The target was a lipoprotein from Vibrio.

Target sequence: MKKIATIAVLALTTLFAATTQAAKPEDMSNSALLECANASNARAAVPEHRAMFRHYLMAERGYTFSQLSSAETEFKAQGMDETKMEQFYKTECKEAGEYLYNIGY

Starting nanobody (VHH), numbered sequentially along the chain: ELQLVESGGGLVQAGGSLTVSCAASGDTLSNYDMGWSRQAPGKERELVAEIFYNGYIIYADTVKGRFTISRDNAKNTLYLQMNSLKPEDTAMYYCAAYAVRRSRGGRGHWGQGTQVTVSG

Computed backbone of the complex, before any changes:
């Protein structure tokens, strides 16, 4: 009986580990991906991340280049100052950008 | 959890009009980016129209001026009004939604699709 309970705990642990992984672009909304493309212009951002978020939107979310350009302009108009943009990038975008870099976007 | 059900597809003559609907349940739509995608046999899925959480709207170039996306939050429903339909608009139309509130956004939610067939 107690061995069965131990197995159930391990199975529950693996489920929790899967749900606690860093944010992946496949789980992000299109507005979040667009905001990350814009925020990847921040001074401390990894410069390659902007292109990776843009390529992801085109390849996986079906954006054409003209749709992407129009949407980016709309979200830029809602603007953050540089300090808020750097914080947003670090907390919301950096891990997703690193994920895209690691899988070859 | 948000669930989406499309309806309103059917057979229509070229030049005709049709409205497809996407009824949502399990959550309210106000914090979602939502849109319509379509896929014809042998073709890649393409984005047709999207309405963002903030109300901004984009369309595919091939449907601009003919299609109108809208959202009725009181009815928890997304619509696509399709006018001046062409045989090239024949496809399975899918509704999709992504939650915006968290950095991860949550999983994408998709409906089963509704078929639109335009005969010449």
């Amino acid at each position: 009986m107690k061995k069965i309970a131990t197995i159930a705990v391990l199975a529950l642990t693996t489920l929790f580990a899967a749900t606690t992984q860093a944010a992946k672009p496949e789980d992000m909304s299109n507005s979040a991906l667009l905001e990350c493309a814009n925020a990847s212009n921040a001074r401390a951002a990894v410069p390659e991340h902007r292109a990776m978020f843009r390529h992801y939107l085109m390849a996986e979310r079906g954006y054409t280049f003209s749709q992407l350009s129009s949407a980016e302009t709309e979200f830029k108009a809602q603007g953050m100052d540089e300090t808020k943009m750097e914080q947003f990038y670090k907390t919301e975008c950096k891990e997703a950008g690193e994920y895209l870099y690691n899988i070859g976007y | 959890e948000l669930q989406l059900v499309e309806s309103g597809g059917g057979l229509v003559q070229a030049g005709g009009s049709l409205t497809v609907s996407c009824a949502a349940s399990g959550d309210t739509l106000s914090n979602y980016d939502m849109g319509w995608s379509r896929q014809a046999p042998g073709k890649e899925r393409e984005l047709v129209a999207e309405i963002f959480y903030n109300g901004y709207i984009i369309y595919a170039d091939t449907v601009k001026g003919r299609f109108t996306i809208s959202r009725d939050n009181a009815k928890n429903t997304l619509y696509l009004q399709m006018n001046s339909l062409k045989p090239e608009d024949t496809a399975m139309y899918y509704c999709a939604a992504y939650a915006v509130r968290r950095s991860r956004g949550g999983r994408g939610h998709w409906g089963q699709g509704t078929q639109v067939t335009v005969s010449g």

All structures and outcomes described here were computed predictions, and none was confirmed by experiment.

## Mutant 1: I58→E

Weaker binding to the target was computed for I58→E, so the starting design remained the current lead. In that design, I58 in the binder's CDR2 rested against target Y63, whereas the glutamate mutant could not be placed on the target with confidence. A carboxylate is costly to strip of water and was probably a poor substitute for a hydrocarbon side chain beside this aromatic ring.

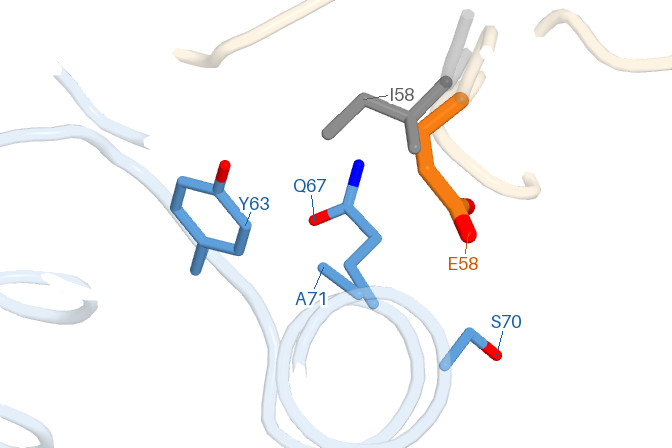
The I58→E site, with the old side chain in gray, the new one in orange, and target Y63, Q67, S70 and A71 in blue. Each close-up shows one of several predicted models, with close polar atoms joined by dashes; only those that persist from model to model count as bonds in the text.

## Mutant 2: Y53→M + R107→N

For Y53→M + R107→N, binding was expected to be weaker than the current lead's. Y53 in CDR2 had packed against target S31 and F75, while methionine found no stable partner. Position 107 in CDR3 stayed peripheral, grazing target D27 before and E26 and D27 afterward. Binder D33 also lost some contact with target N30 and S31, and binder N54 no longer lay against F75. Removal of the ring was the likelier cause, although the mutations were not separated.

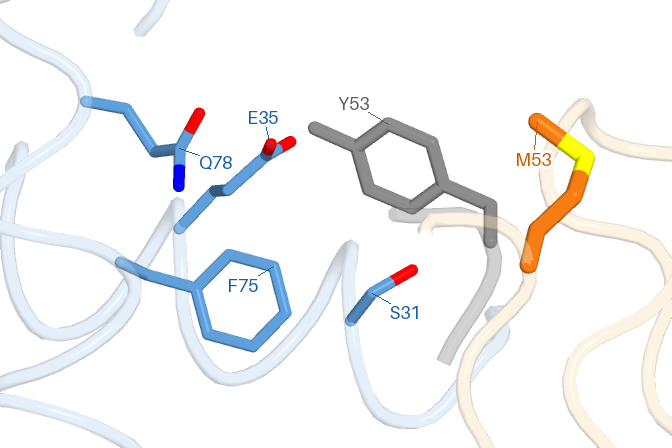
Y53→M, shown with target S31, E35, F75 and Q78.

## Mutant 3: F52→L + Y98→G

Against the target, F52→L + Y98→G was predicted to perform worse than the current lead. F52 in CDR2 had spanned target N30, S31, L34 and F75, of which leucine retained only F75. Y98 in CDR3 had covered target M28, S29 and R61, but glycine merely brushed S29. The binder shifted, gaining CDR2 contacts with target Q67, S70 and Q78 while its framework residue L47 left target Y63. The new contacts apparently did not make up for the two missing rings.

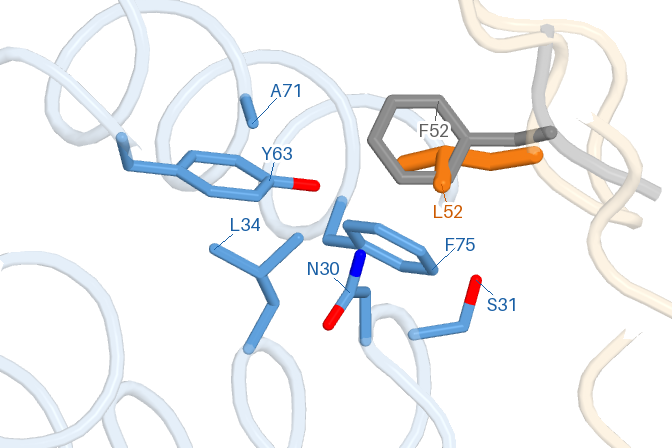
F52→L among target N30, S31, L34, Y63, A71 and F75.

## Mutant 4: S103→F

S103→F tended to leave predicted binding alone and was not carried forward. S103 in CDR3 had no consistent contact with the target, and phenylalanine only just reached target E92. A large hydrophobic side chain generally helps when it can be buried, and this position seemed to offer little opportunity for that.

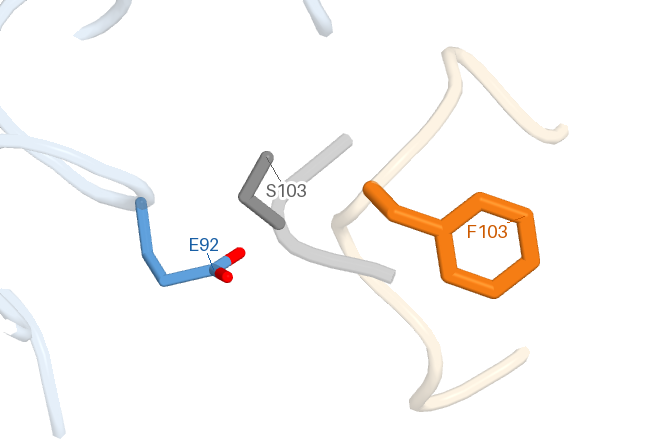
S103→F near target E92, with the old binder superimposed on the new pose.

## Mutant 5: F52→W + A99→T

In the predictions, F52→W + A99→T appeared to compromise binding. Binder F52 had fitted against target N30, S31, L34 and F75, and A99 in CDR3 had lightly touched target S29. The mutant had no reliable binding orientation. Tryptophan may have been too bulky for the space that phenylalanine occupied, but an effect of the branched threonine could not be excluded.

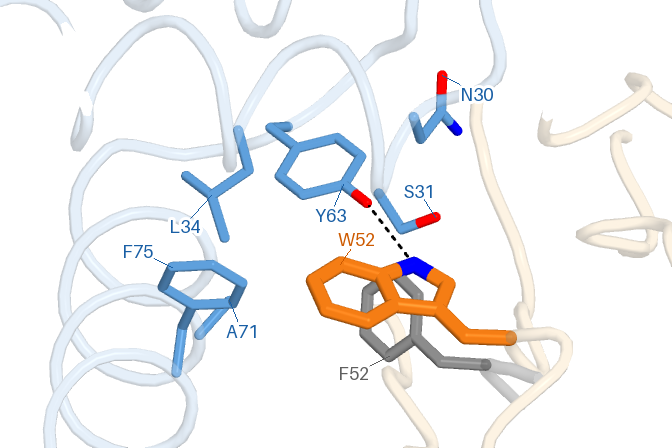
F52→W with target N30, S31, L34, Y63, A71 and F75.

## Mutant 6: V100→I

With V100→I introduced, the computed verdict for binding was essentially no change, and valine was retained. Both side chains at this CDR3 position skimmed target S29 and S31. Isoleucine preserved the branched, nonpolar character of valine, and its extra carbon found nothing new to contact.

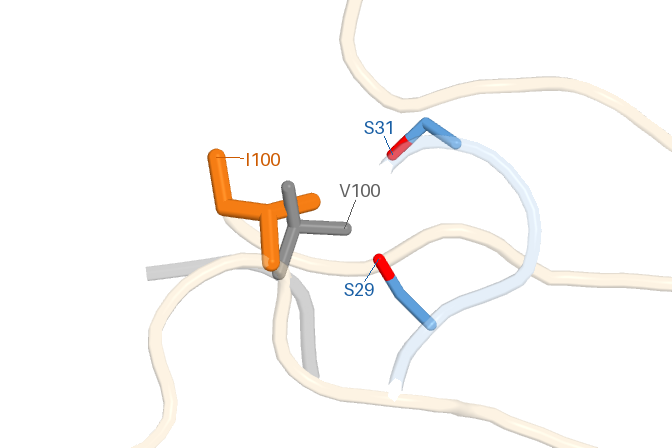
V100→I beside target S29 and S31.

## Mutant 7: Y53→N

Weaker binding was computed for Y53→N. The binder's tyrosine had lain against target S31 and F75, and with asparagine the arrangement of the complex became uncertain. Together with the methionine in mutant 2, this single mutation suggested that position 53 benefited from a broad aromatic side chain, which neither a short amide nor a flexible thioether reproduced.

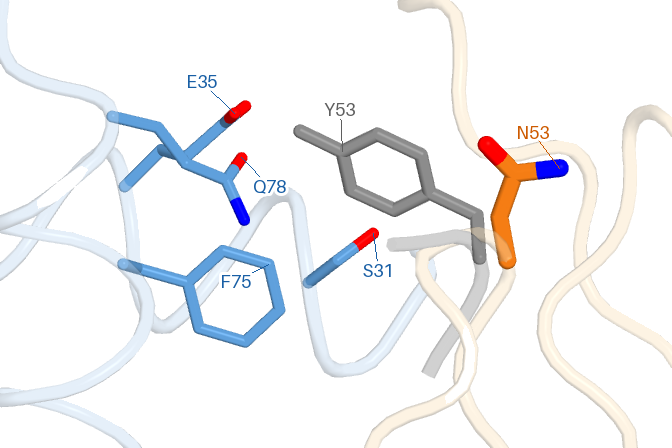
Y53→N, shown with target S31, E35, F75 and Q78.

## Mutant 8: D33→T + N54→Y

The D33→T + N54→Y mutant was expected to bind far more weakly than the current lead. D33 in CDR1 had hydrogen-bonded to target S29 and S31 and to the backbone of N30 and S31. N54 in CDR2 had contacted target F75 and hydrogen-bonded to Q78. No dependable complex emerged for the mutant. Aspartate is well suited to the exposed backbone amides at the start of a helix, as found here, and threonine probably could not take over that role. The bulk of tyrosine at position 54 may also have contributed.

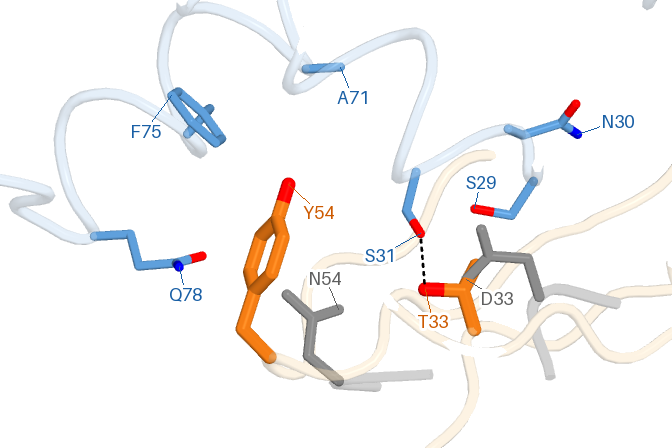
D33→T + N54→Y with target S29, N30, S31, A71, F75 and Q78.

## Mutant 9: Y98→R + A99→Y

Y98→R + A99→Y was predicted to perform better against the target and became the current lead. Where binder Y98 had covered target M28, S29 and R61, arginine kept the S29 contact and donated a hydrogen bond to the backbone of target E26, although it approached the like charge of R61. Binder Y99, like the alanine before it, only grazed S29.

Elsewhere, binder F52 gained contact with target Y63 and binder Y56 with target S70, while binder D33 lost its hydrogen bond to S29. The reach of arginine to a backbone carbonyl offered a plausible explanation, but this comparison could not divide the gain between the two mutations.

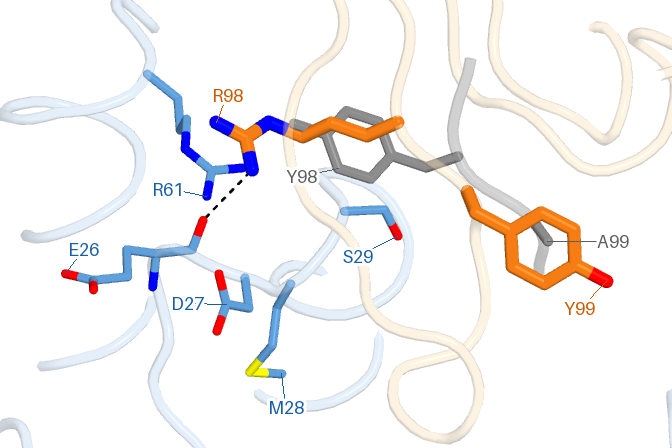
Y98→R + A99→Y alongside target E26, D27, M28, S29 and R61.

## Mutant 10: N54→D + I58→Y

The pair N54→D + I58→Y greatly worsened predicted binding. In the current lead, binder N54 made only glancing contact with target F75 and Q78, and binder I58 still rested on target Y63. The mutant's placement was too uncertain to assign contacts. A new charge near F75, an oversized ring near Y63, or both could have been responsible.

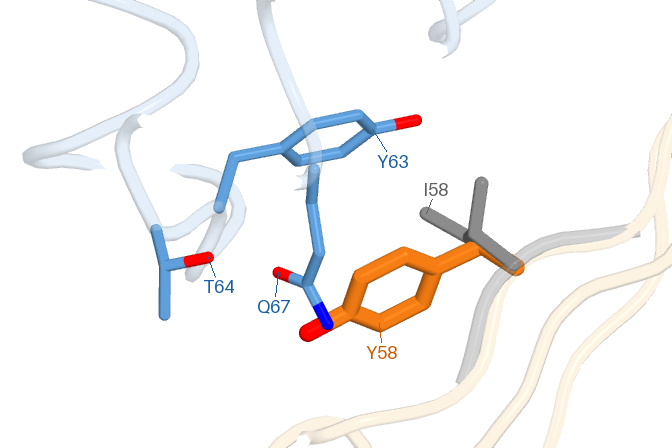
I58→Y near target Y63, T64 and Q67, with the mutant superimposed on the earlier design's pose.

## Mutant 11: R98→D

As modelled, R98→D appeared to compromise binding. Aspartate still contacted target S29 but lost the hydrogen bond to the backbone of target E26. Binder D33 also lost its bond to the target N30 backbone, and binder Y53 its packing against target F75. Removing the like charge beside target R61 therefore brought no net benefit. Arginine's length and ability to donate hydrogen bonds probably mattered more, and the acidic target residues E26 and D27 may have disfavored another carboxylate.

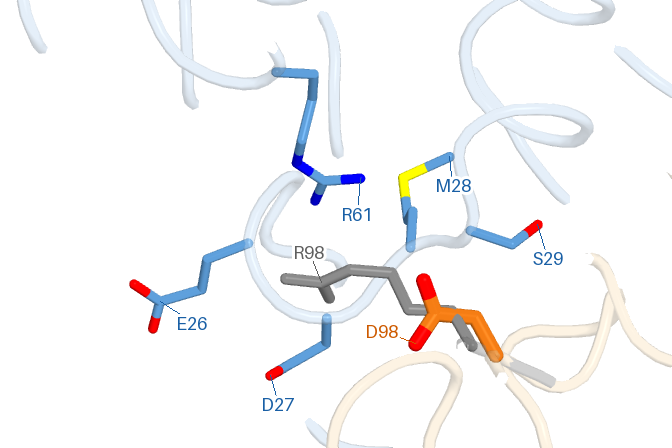
R98→D with target E26, D27, M28, S29 and R61.

## Mutant 12: F52→I + R98→E

With F52→I + R98→E introduced, the predicted verdict for binding was severe impairment. Binder F52 had been in contact with target N30, S31, L34, Y63, A71 and F75, and the mutant adopted no well-defined position. Isoleucine probably could not fill the space left by the ring, while glutamate, like aspartate, could not donate R98's hydrogen bond to the target E26 backbone. The share of each mutation remained unknown.

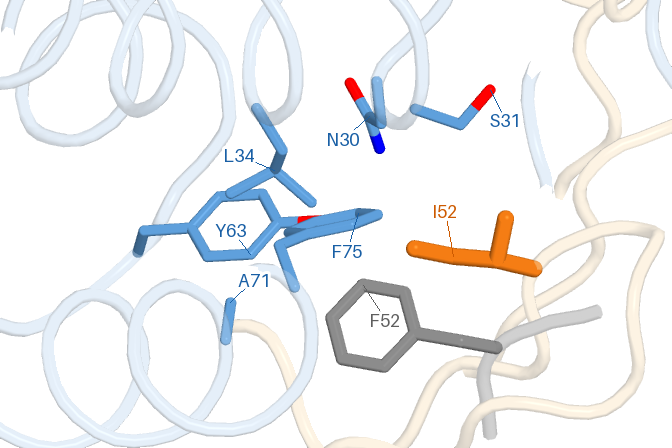
F52→I among target N30, S31, L34, Y63, A71 and F75.

## Mutant 13: F52→G + R102→L

Far weaker binding was computed for F52→G + R102→L, and the geometry of the complex was unresolved. Glycine removed the whole side chain from the binder position that bridged target L34 and F75. Leucine replaced a CDR3 arginine that had lain against target A23 and E92. A cavity at position 52 would agree with the earlier replacements of F52, though a cost from the leucine was also possible.

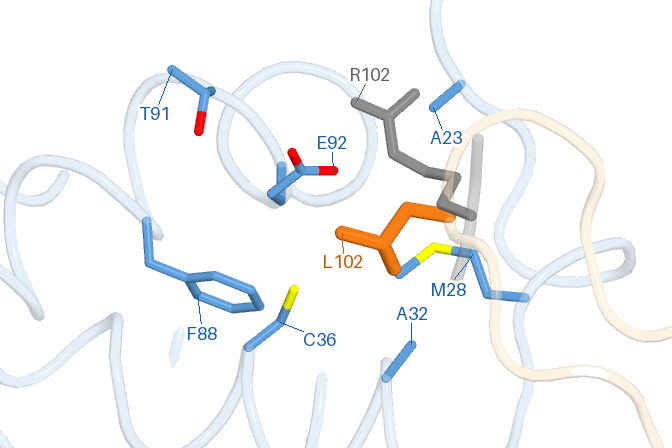
R102→L with nearby target residues, including A23, F88, T91 and E92.

## Mutant 14: Y56→N

For Y56→N, binding was expected to be stronger than the current lead's, and the mutation was carried forward alongside R98 and Y99. The CDR2 tyrosine had contacted target S70, A71 and E74, whereas asparagine sat against E74 and F75. Binder I58 now reached S70 and A71, and binder L47 gained a backbone hydrogen bond to target Q67.

In exchange, binder Y59 lost its backbone bond to Q67, and binder F52 and Y53 lost their packing against target Y63 and F75, respectively. The smaller side chain may have let this edge of the nanobody settle more favorably against the target helix.

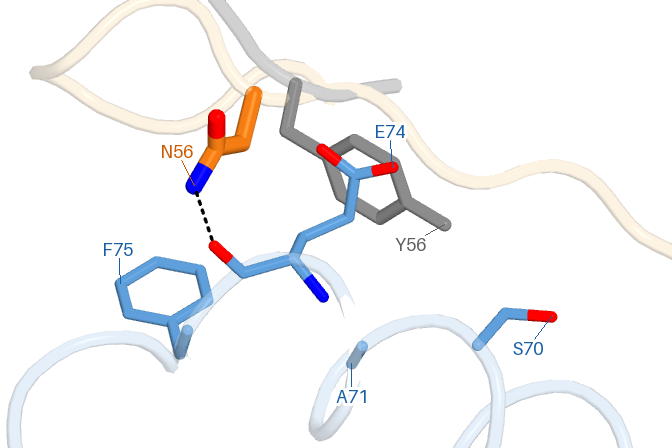
Y56→N beside target S70, A71, E74 and F75.

## Mutant 15: E50→H + F52→L

Against the target, E50→H + F52→L was predicted to perform far worse than the current lead. E50 in CDR2 had hydrogen-bonded to both target N30 and Y63, next to the patch covered by binder F52. The mutant could not be positioned reliably. Histidine probably lacked the reach and geometry to link both partners, and leucine had already shown reduced packing in mutant 3, but neither effect was isolated.

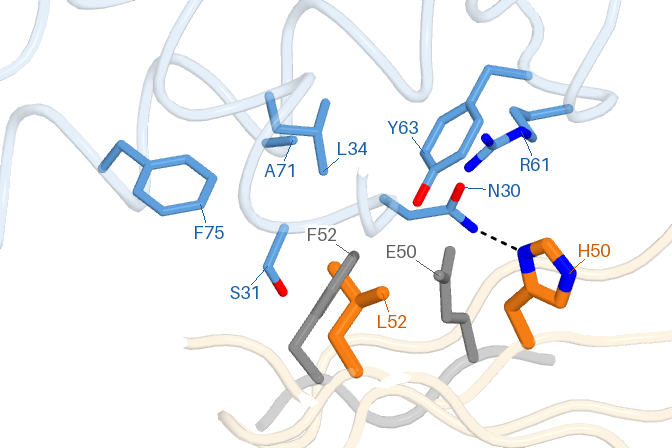
E50→H + F52→L with target residues including N30, L34, Y63 and F75.

## Mutant 16: I58→S + Y59→G

The combination I58→S + Y59→G sharply worsened modelled binding. Binder I58 had packed against target Y63, S70 and A71, while serine made only marginal contact with Q67 and A71. Binder position 59 grazed Q67 as either tyrosine or glycine. Lost nonpolar packing at position 58 was the visible change, although glycine may also have loosened the strand carrying both residues.

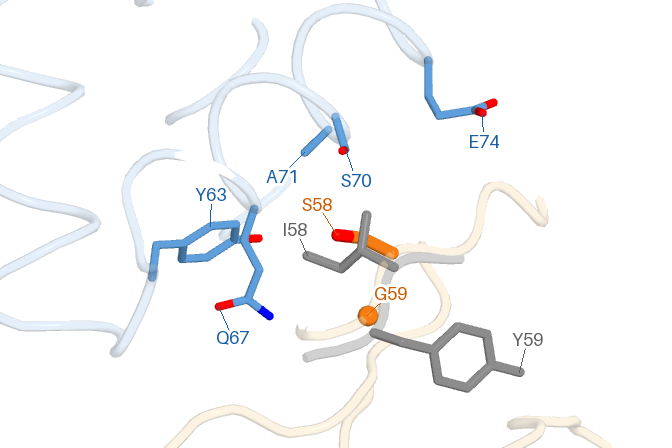
I58→S + Y59→G with target Y63, Q67, S70, A71 and E74.

## Mutant 17: R102→N

R102→N appeared to be neutral for predicted binding and was not adopted. In the current lead, binder R102 formed a salt bridge with target E92, whereas asparagine had no lasting contact with the target. The contacts did not explain why this loss was tolerated. One possibility was that the ion pair gained little over leaving both charges in water.

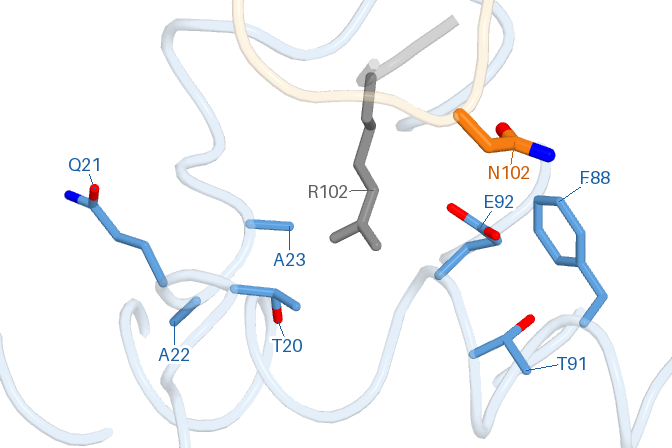
R102→N with target residues including A23, F88, T91 and E92.

## Mutant 18: D33→Q + Y59→T

With D33→Q + Y59→T introduced, the computed verdict for binding was a large impairment. Binder D33 had hydrogen-bonded to target S31 and the backbone of N30 and S31, while binder Y59 had scarcely reached target Q67. No trustworthy binding mode was found for the mutant. As in mutant 8, loss of the short carboxylate at the start of the target helix was the more likely cause, but the second mutation again prevented a firm assignment.

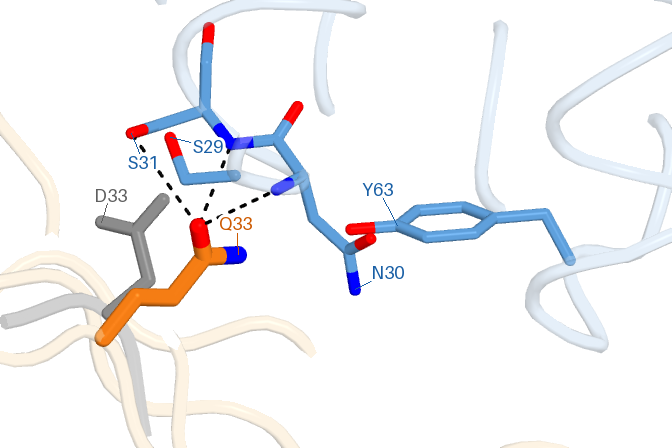
D33→Q beside target S29, N30, S31 and Y63.

## Final design and target preferences

The best design overall was mutant 14, which carried Y56→N + Y98→R + A99→Y. It was predicted to bind far better than the starting nanobody, with moderate confidence in the modelled interface.

Final sequence: ELQLVESGGGLVQAGGSLTVSCAASGDTLSNYDMGWSRQAPGKERELVAEIFYNGNIIYADTVKGRFTISRDNAKNTLYLQMNSLKPEDTAMYYCAARYVRRSRGGRGHWGQGTQVTVSG

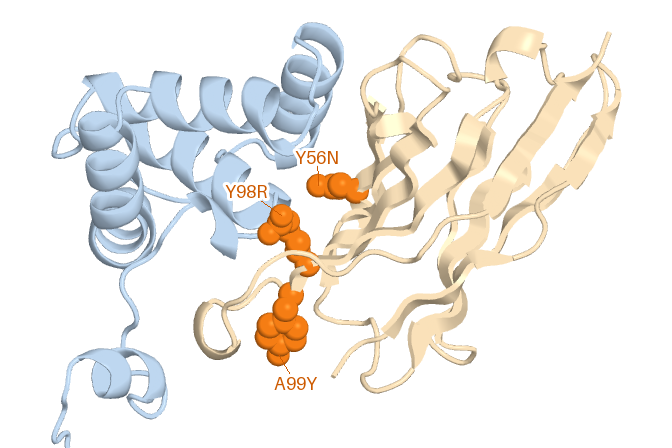
The whole final complex, with the target in pale blue, the binder in pale orange, and the side chains that differ from the start as orange spheres.

The predictions favored a binder that combined polar anchors with closely fitted packing from CDR2. The anchors were two carboxylates: D33, facing the start of the target helix at N30 and S31, and E50, linking target N30 and Y63. Packing came from F52 against target N30, S31, L34 and F75, and from the branched, nonpolar I58 against target Y63, S70 and A71, supported by framework L47. Tyrosine was favored at binder position 53, where in the final design it contacted target S31 and hydrogen-bonded to E35. Single mutations supported the preferences at positions 53 and 58, whereas D33, E50 and F52 were only ever changed together with another residue.

Around this core, the predictions favored a compact asparagine over tyrosine at binder position 56, and a long hydrogen-bond donor, arginine, at position 98 to reach the target E26 backbone. The separate value of Y99 was not established. The changes tried singly at binder positions 100, 102 and 103 made little difference, even when a salt bridge was lost. The changes to avoid, by these predictions, were acidic residues at positions 58 and 98 and loss of the ring at 53. On the less direct evidence of paired mutations, the same applied to replacing D33, E50 or N54, or substituting larger or smaller side chains for F52 or I58.